# Side-chain swaps in a nanobody against a bacterial HTH cro/C1-type domain-containing protein

The target is a bacterial HTH cro/C1-type domain-containing protein.

Target sequence: MSNSSTTTDADRIDPIHPGEVLMEDFIEGFGITQNKLATAIGVPPRRINEIVHGKRGITADTAVRLAKYFGTSAELWMNLQSHYELRLERRALREQLESIVPLQSVA

Starting nanobody, numbered sequentially rather than by an antibody scheme: EVQLVESGGGLVQPGGSLTLSCAASGSISGILFTAWYRQAPGKKRELVAGIEGDRPFGYADSVKGRFTISRDNAKNSVYLQMNSLRAEDTAVYYCAVLELGEDVSVHWGQGTLVTVSS

The two are predicted to dock like this:
């Protein structure tokens, strides 16, 4: 059975947390455990658990460790985190943003 | 929108070789990484190899030294060169991209079957 699909966070109530990518595409993708990852990158297992459940963001410290272990750039992880934070803030600040007049729009 | 077309699957004898290709069309500037996954009957889908730009990453232990992921920017294509194939490499192989533009998107191809059998 062939499977062609697209999934985007534009249609989700909550934006995709970088922990979802970490869990689905890396931890589960390579068939490792959260504990194995935590041990390998020298962080407490609770940190990995909180990240994959969306309760903790990926910091630069974690991003560099993940990049070394998986062979990605650290920027991959930081970009996912920044996207998540911006989506949350845009939603939380919707009313406040409506009252901000862009510098160039009143010319 | 990104669209993916996989090709190159087929029947091959143990020890043989195949090259899979994943051609991307549409807007590709926001692609964070492209990866090959495989799924054998009754098994979970597993990551085989990934590539971020021209930088390979994440080869599964079972394929290290036998498989090579690469990218041809002129053709907007990612390749998986599979050498020294074994029966356990039999699976449907999928390419997928994670795109980070204004929204996060995951795009999957339809899959291409690789069968390694004598």
């Amino acid at each position: 059975m062939s499977n062609s699909s697209t999934t985007t966070d534009a249609d989700r109530i909550d934006p995709i947390h970088p922990g979802e990518v970490l869990m689905e595409d890396f931890i589960e993708g390579f068939g490792i455990t959260q504990n194995k990852l935590a041990t390998a990158i020298g962080v407490p297992p609770r940190r990995i658990n909180e990240i994959v459940h969306g309760k903790r963001g990926i910091t630069a410290d974690t991003a560099v460790r993940l990049a070394k272990y998986f062979g990605t750039s650290a920027e991959l992880w930081m970009n996912l985190q920044s996207h998540y934070e911006l989506r949350l803030e845009r939603r939380a600040l919707r009313e406040q943003l409506e009252s901000i007049v862009p510098l160039q729009s009143v010319a | 929108e990104v669209q993916l077309v996989e090709s190159g699957g087929g029947l091959v004898q143990p020890g043989g070789s195949l090259t899979l290709s994943c051609a991307a069309s549409g807007s590709i500037s926001g692609i964070l990484f492209t990866a090959w996954y495989r799924q054998a009957p009754g098994k979970k889908r597993e990551l085989v190899a990934g590539i971020e730009g021209d930088r390979p990453f994440g080869y599964a232990d079972s394929v290290k030294g036998r498989f090579t992921i690469s990218r041809d920017n002129a053709k907007n294509s990612v390749y998986l060169q599979m050498n020294s194939l074994r029966a356990e490499d039999t699976a449907v192989y999928y390419c997928a991209v994670l795109e980070l533009g204004e929204d996060v998107s995951v795009h999957w191809g339809q899959g291409t079957l690789v069968t390694v059998s004598s």

Every structure and every effect on binding described here is predicted by computation, not measured.

## The CDR2 loop

The first mutant carries Glu52Arg in the binder's CDR2 and is expected to be a far weaker binder than the starting design. Glu52 hydrogen-bonds to both the backbone and the side chain of target Ser73, and rests against that serine and target Leu76. With arginine, the model finds no reliable placement for the nanobody. A longer, positive side chain that cannot accept hydrogen bonds is probably a poor substitute for the carboxylate, and the swap is dropped.

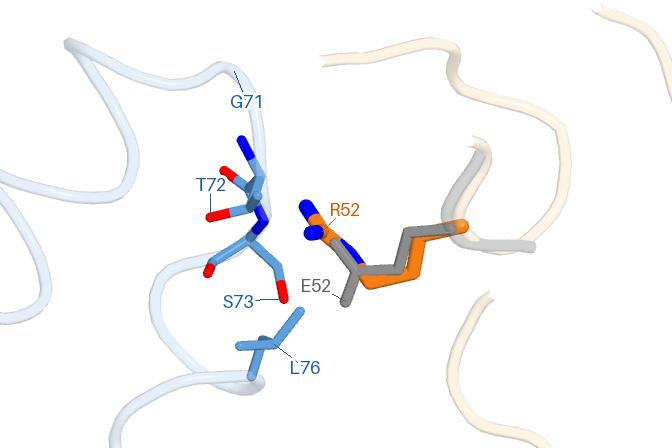
Glu52Arg is laid onto the earlier design's pose, with the old side chain gray, the new one orange and target Gly71, Thr72, Ser73 and Leu76 blue. In every panel, a dashed line is a polar contact in that particular model; the discussion ignores those that don't recur across predictions.

Further along the loop, Arg55Gln leaves predicted affinity about the same. Arg55 only grazes target Gly71, Thr72 and Ser73, and glutamine makes no lasting contact. The positive charge seems to contribute little at this edge. Without a gain, the starting sequence remains the best design so far.

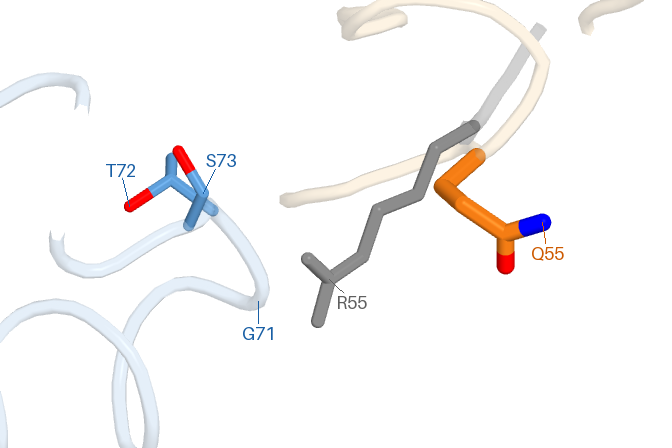
Arg55Gln is shown beside target Gly71, Thr72 and Ser73.

## CDR3 and the surrounding binding face

Leu100Asp, in CDR3, is computed to be unfavorable. Leu100 lies against Asn79 and His83 on a target helix. Aspartate still touches the histidine and even hydrogen-bonds to it, but it leaves the asparagine, the nanobody shifts, and binder Leu32 loses its contact with target Leu80. The new bond probably does not repay the lost packing and the cost of stripping water from a charge.

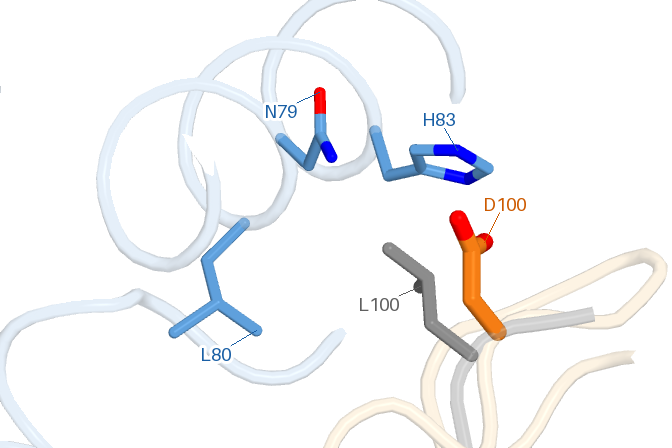
Leu100Asp is shown with target Asn79, Leu80 and His83.

At the end of CDR3, His107Thr is computed to be neutral and is not kept. His107 hydrogen-bonds to target Thr6 and packs against it, while the new threonine retains only the bond. Elsewhere, binder Glu1 gains a hydrogen bond to target Thr6, and binder Ser105 meets target Thr8. The ring appears dispensable, or else these additions make up for it.

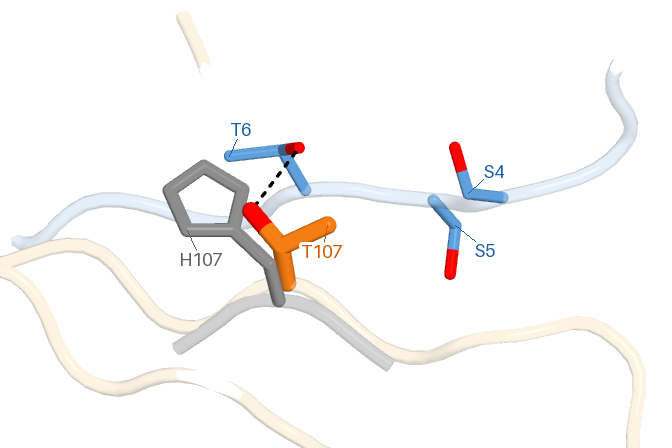
His107Thr is shown near target Ser4, Ser5 and Thr6.

The next mutant pairs Gly58Tyr in CDR2 with Ser105Gln in CDR3, and is less likely to bind, by the model. Gly58 shares a backbone-to-backbone hydrogen bond with target Phe70, whereas Ser105 only skims target Thr7 and Thr8. The mutant has no dependable pose. A bulky ring might obstruct the close backbone approach that glycine allows, but this pair cannot separate the two swaps. Both are set aside.

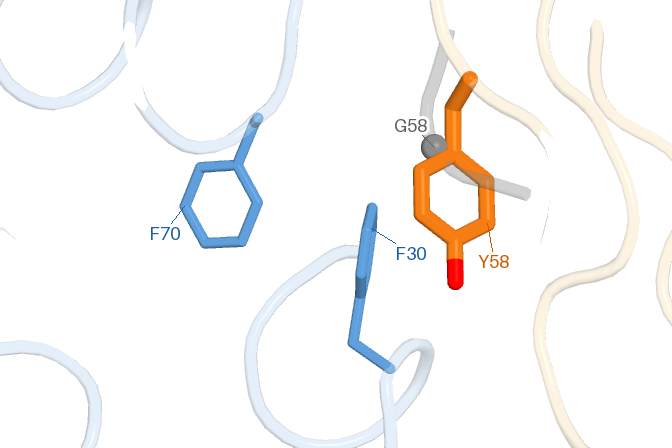
Gly58Tyr is shown with target Phe30 and Phe70.

With Leu100Asn, predicted affinity decreases. The model cannot place this mutant with confidence, so no new contacts can be compared with leucine's packing against target Asn79 and His83. Asparagine is nearly the shape of aspartate but uncharged, which suggests that the earlier loss is not due to charge alone. A short polar side chain seems ill-suited to this helical surface.

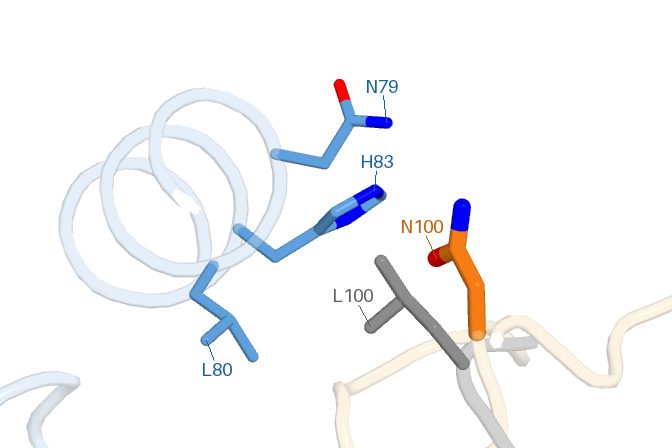
Leu100Asn is shown beside target Asn79, Leu80 and His83.

When Leu32Phe in CDR1 is combined with Leu98Val in CDR3, the modelled interface deteriorates. Both leucines press against target Leu80. Afterward, Phe32 has no consistent contact with the target, and Val98 merely brushes target Asp25. Both replacements are hydrophobic, so shape and reach probably matter as well, although neither swap can be blamed individually. The leucines stay.

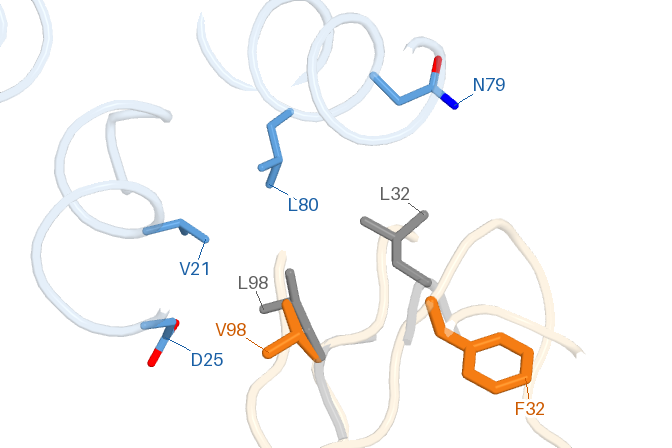
Leu32Phe and Leu98Val are shown with target Val21, Asp25, Asn79 and Leu80.

## CDR1 and CDR2 around target Phe26 and Ser73

Glu52Tyr is computed to be strongly unfavorable. It removes the carboxylate that bonds to the backbone and side chain of target Ser73, and no trustworthy pose emerges. Tyrosine can form hydrogen bonds, but through one hydroxyl at the end of a large, rigid ring. Together with the arginine mutant, this suggests that the site suits glutamate's size and paired acceptor oxygens.

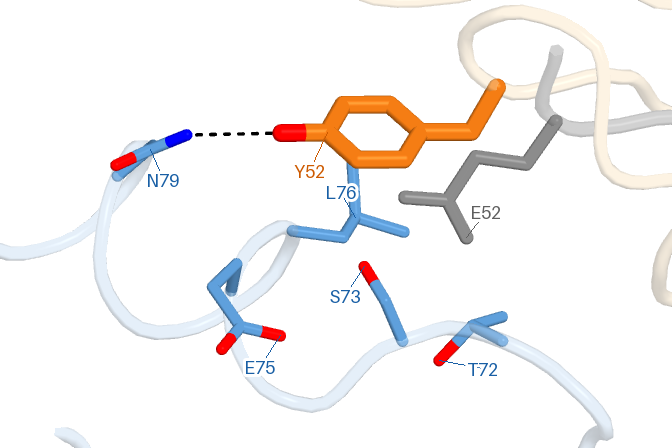
Glu52Tyr is shown among target Thr72, Ser73, Glu75, Leu76 and Asn79.

The Phe57Asn mutant is expected to be a weaker binder than the best design so far, which is still the starting sequence. In CDR2, Phe57 lays its ring against target Phe26, Gly71 and Thr72, spanning a helix and a loop. The mutant's placement is uncertain, but a small polar amide would plausibly be unable to cover the same surface.

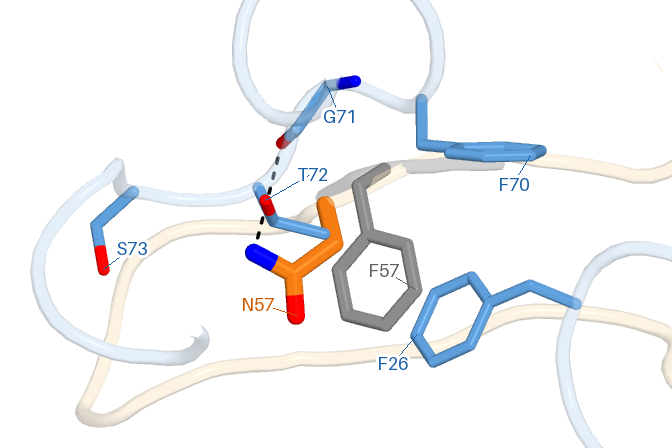
Phe57Asn is shown with target Phe26, Phe70, Gly71, Thr72 and Ser73.

In CDR1, Phe33Ala leaves predicted affinity essentially unchanged and is not adopted. Phe33 packs against target Phe26 and Leu76, whereas alanine only just reaches the leucine. The nanobody shifts, however, so that binder Tyr37 gains a hydrogen bond to the backbone of target Asp25 and binder Val104 meets target Leu80. These gains may offset the missing ring. A neutral alanine swap therefore need not mean that the original side chain is idle.

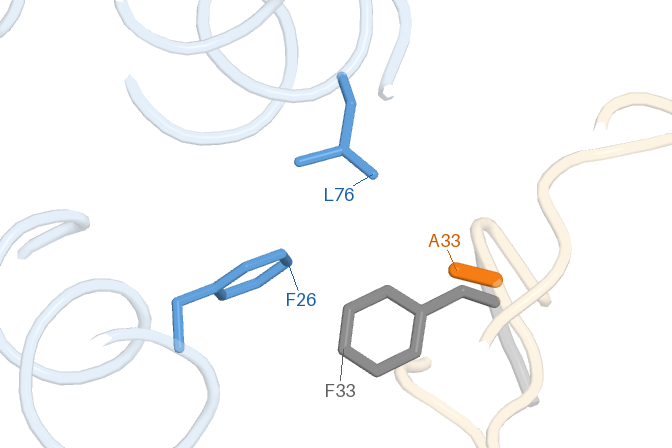
Phe33Ala is shown beside target Phe26 and Leu76.

The Arg55His mutant is about as likely to bind, by the model, as the best design so far. Arginine's glancing contacts with target Gly71, Thr72 and Ser73 disappear, and histidine establishes no stable ones of its own. Like glutamine, it suggests that little depends on this arginine, and the swap is not carried forward.

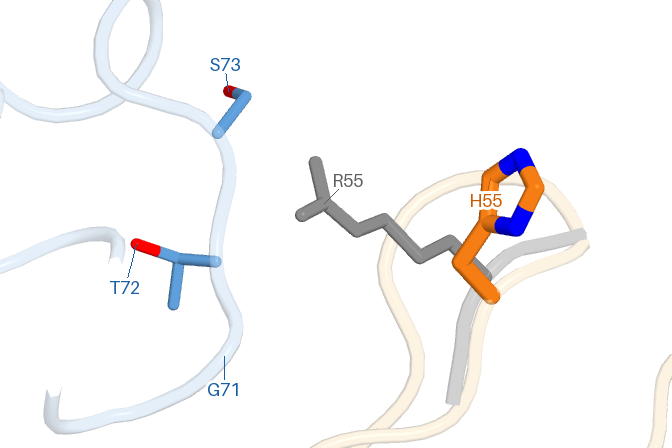
Arg55His is shown near target Gly71, Thr72 and Ser73.

With Phe33Tyr, predicted affinity increases. The ring keeps its packing against target Phe26 and Leu76, and the residue now hydrogen-bonds to target Asp25. Binder Asp103 also gains a contact with target Asp9. The likely advantage is that tyrosine's hydroxyl reaches a polar partner without giving up any of the existing nonpolar fit. This mutant becomes the best design so far.

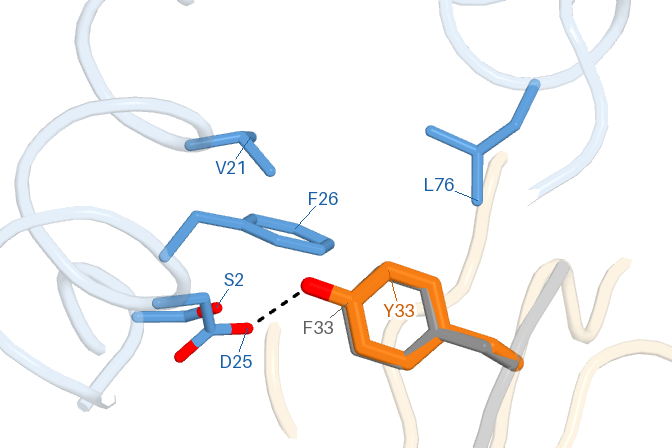
Phe33Tyr is shown with target Ser2, Val21, Asp25, Phe26 and Leu76.

## The edges of the interface

On the Tyr33 background, the pair Arg55Lys and Val106Ser is computed to be favorable. Arg55 here rests on target Thr72, while lysine only grazes target Gly71. In CDR3, Val106 has no persistent contact in this background, and serine just skims target Asn3.

Elsewhere, binder Val104 gains packing against target Leu80, and binder Asp103 no longer sits close to the like charge of target Asp9. Against that, binder Glu52 loses contact with target Leu76, and binder Leu100 with target Asn79. Less repulsion may help, but the contacts give no clear explanation, and neither swap can take the credit alone. Both join Tyr33 in the best design so far.

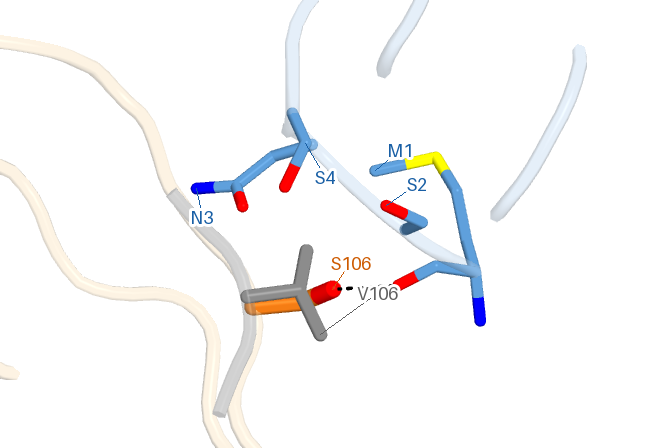
Val106Ser is shown near target Met1, Ser2, Asn3 and Ser4.

Asp103Ile makes no appreciable difference to predicted affinity. Asp103 forms a salt bridge with target Arg87, whereas isoleucine lightly touches target Ala10, His83 and Arg87, and binder Leu100 regains target Asn79. Salt bridges near solvent often yield little net energy, because water already stabilizes both charges. That, or the recovered packing, may explain the tolerance. Aspartate is retained.

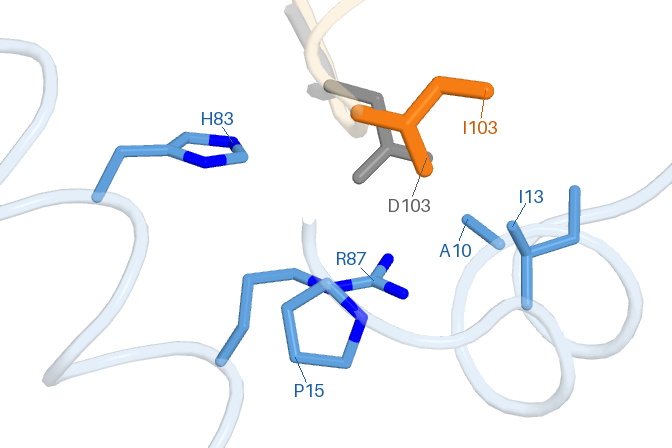
Asp103Ile is shown with target Ala10, Ile13, Pro15, His83 and Arg87.

Ser105Gln, now on its own, is computed to be neutral and is not kept. Serine has a marginal contact with target Asn3, and glutamine has none that lasts. This points to Gly58Tyr as the likelier cause of the loss when the two are paired, although the background has changed between the comparisons.

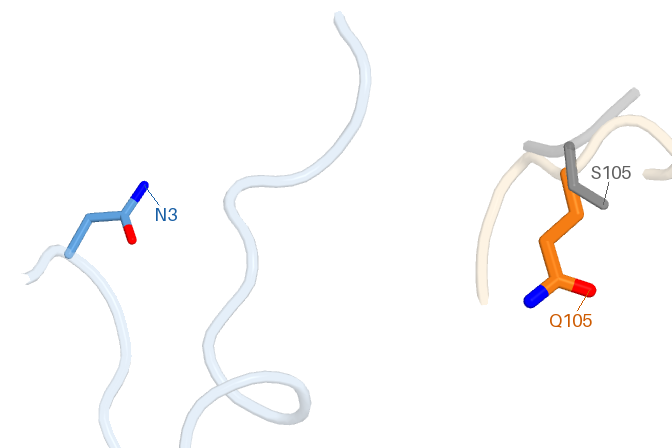
Ser105Gln is shown beside target Asn3.

## Across the three binding loops

A mutant combining the reversion Tyr33Phe with Gly58Pro is expected to be a weaker binder. Phe33 packs against target Met1, Asp25, Phe26 and Leu76, but lacks tyrosine's hydrogen bond to the aspartate. Gly58 only brushes target Phe30 and Phe70 in this background, whereas proline sits against target Phe70 and Gly71.

More packing is thus no guarantee of a predicted gain. Losing the hydroxyl is a plausible cause, given the single Phe33Tyr result, but proline also constrains the backbone and lacks an amide hydrogen, so it may share the blame. Neither swap is kept.

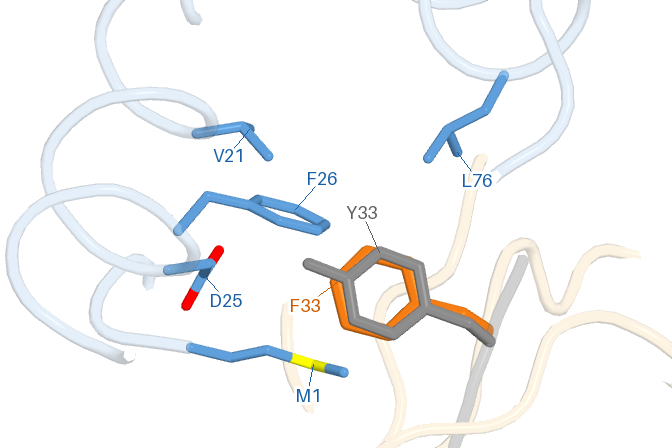
Tyr33Phe is shown with target Met1, Val21, Asp25, Phe26 and Leu76.

With Pro56Met in CDR2, the modelled interface is about as good as before. Both side chains make only faint contact with target Gly71. Binder Lys55 gains packing against target Thr72, while binder Glu52 loses its packing against target Ser73. The longer side chain seems to find nothing to engage, and proline stays.

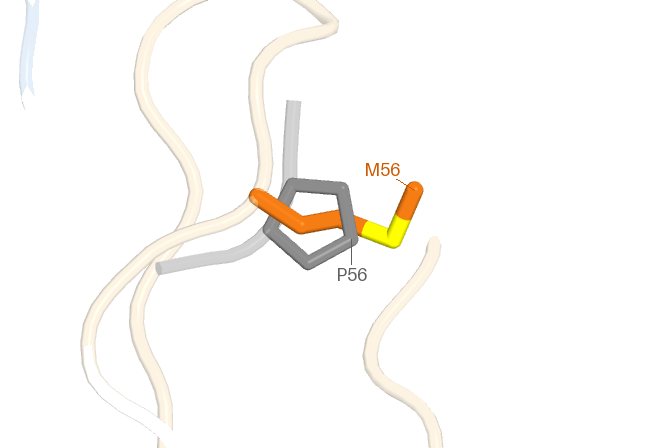
Pro56Met is shown with no target residue close enough to be drawn.

Tyr33Arg makes the nanobody much less likely to bind, by the model. Tyrosine hydrogen-bonds to target Asp25 while covering target Phe26 and Leu76, and the arginine mutant yields no credible pose. Although arginine could in principle pair with the aspartate, it would also bring a charge into a largely nonpolar patch. Since alanine is tolerated here in the starting design, that charge is a likelier problem than the loss of the ring alone.

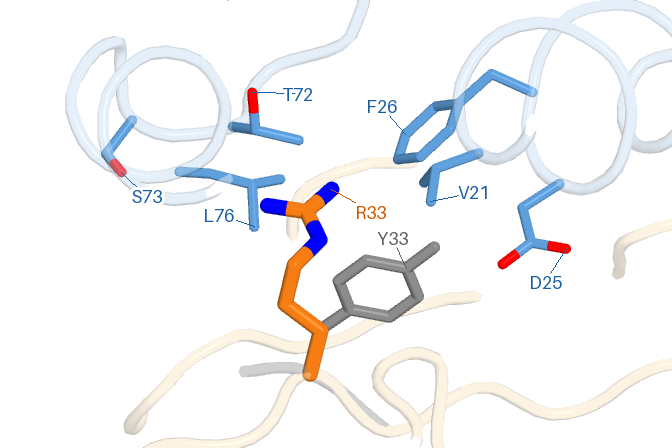
Tyr33Arg is laid onto the earlier design's pose, among target Val21, Asp25, Phe26, Thr72, Ser73 and Leu76.

With Leu100Met, the modelled interface improves. In the best design so far, Leu100 packs only against target His83. Methionine reaches target Asn79, Leu80 and His83, and binder Val104 also gains contact with that histidine. A flexible, unbranched, nonpolar chain probably follows the helix more closely than leucine does, a reading that also fits the losses with the short, polar aspartate and asparagine. The swap is kept.

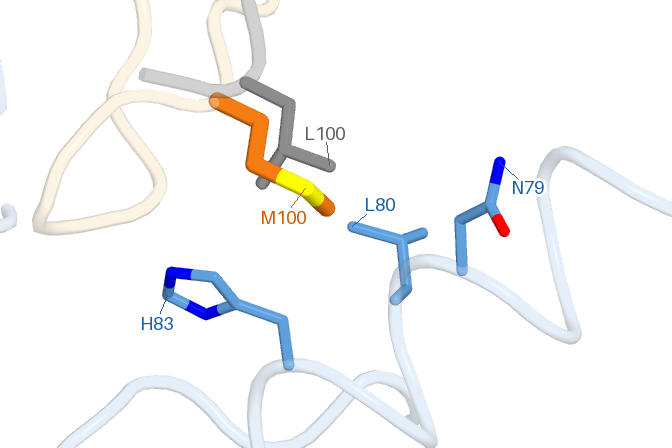
Leu100Met is shown with target Asn79, Leu80 and His83.

## The interface as a whole

The best design overall carries Phe33Tyr, Arg55Lys, Leu100Met and Val106Ser. It is expected to be a far stronger binder than the starting nanobody, although confidence in its modelled interface is moderate.

Final sequence: EVQLVESGGGLVQPGGSLTLSCAASGSISGILYTAWYRQAPGKKRELVAGIEGDKPFGYADSVKGRFTISRDNAKNSVYLQMNSLRAEDTAVYYCAVLEMGEDVSSHWGQGTLVTVSS

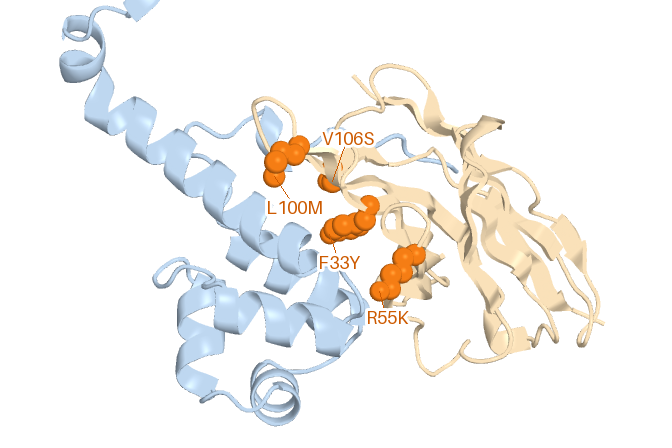
The whole final complex is shown with the target pale blue, the binder pale orange and the side chains that differ from the start as orange spheres.

Around target Phe26, the predictions favor aromatic side chains on the binder. Tyr33 covers target Phe26 and Leu76 while bonding to target Asp25, and binder Phe57 extends the packing to target Gly71 and Thr72. Beside them, glutamate is favored at binder position 52 for its hydrogen bonds to target Ser73. Backbone hydrogen bonds join binder Gly58 to target Phe70, and framework Leu47, which no mutant alters, to target Gly29.

Along the target helix bearing Asn79, Leu80 and His83, the predictions favor well-fitting nonpolar side chains, with methionine at binder position 100 supported by binder Leu32 and Val104. Binder Leu98 now rests on target Val21. The binder's backbone at Gly101 and Glu102 bonds to target His83, and at Glu102 also to target Arg87. The salt bridge from binder Asp103 appears replaceable, and binder positions 55, 56, 105 and 107 tolerate the single swaps tried.

On the binder, the predictions most strongly disfavor arginine or tyrosine at 52 and arginine at 33, followed by short polar residues at 57 or 100. They also argue for keeping Gly58, Leu32 and Leu98, though that evidence comes only from paired swaps. The single swaps they favor are modest ones, which preserve an existing contact and extend it to neighboring target residues.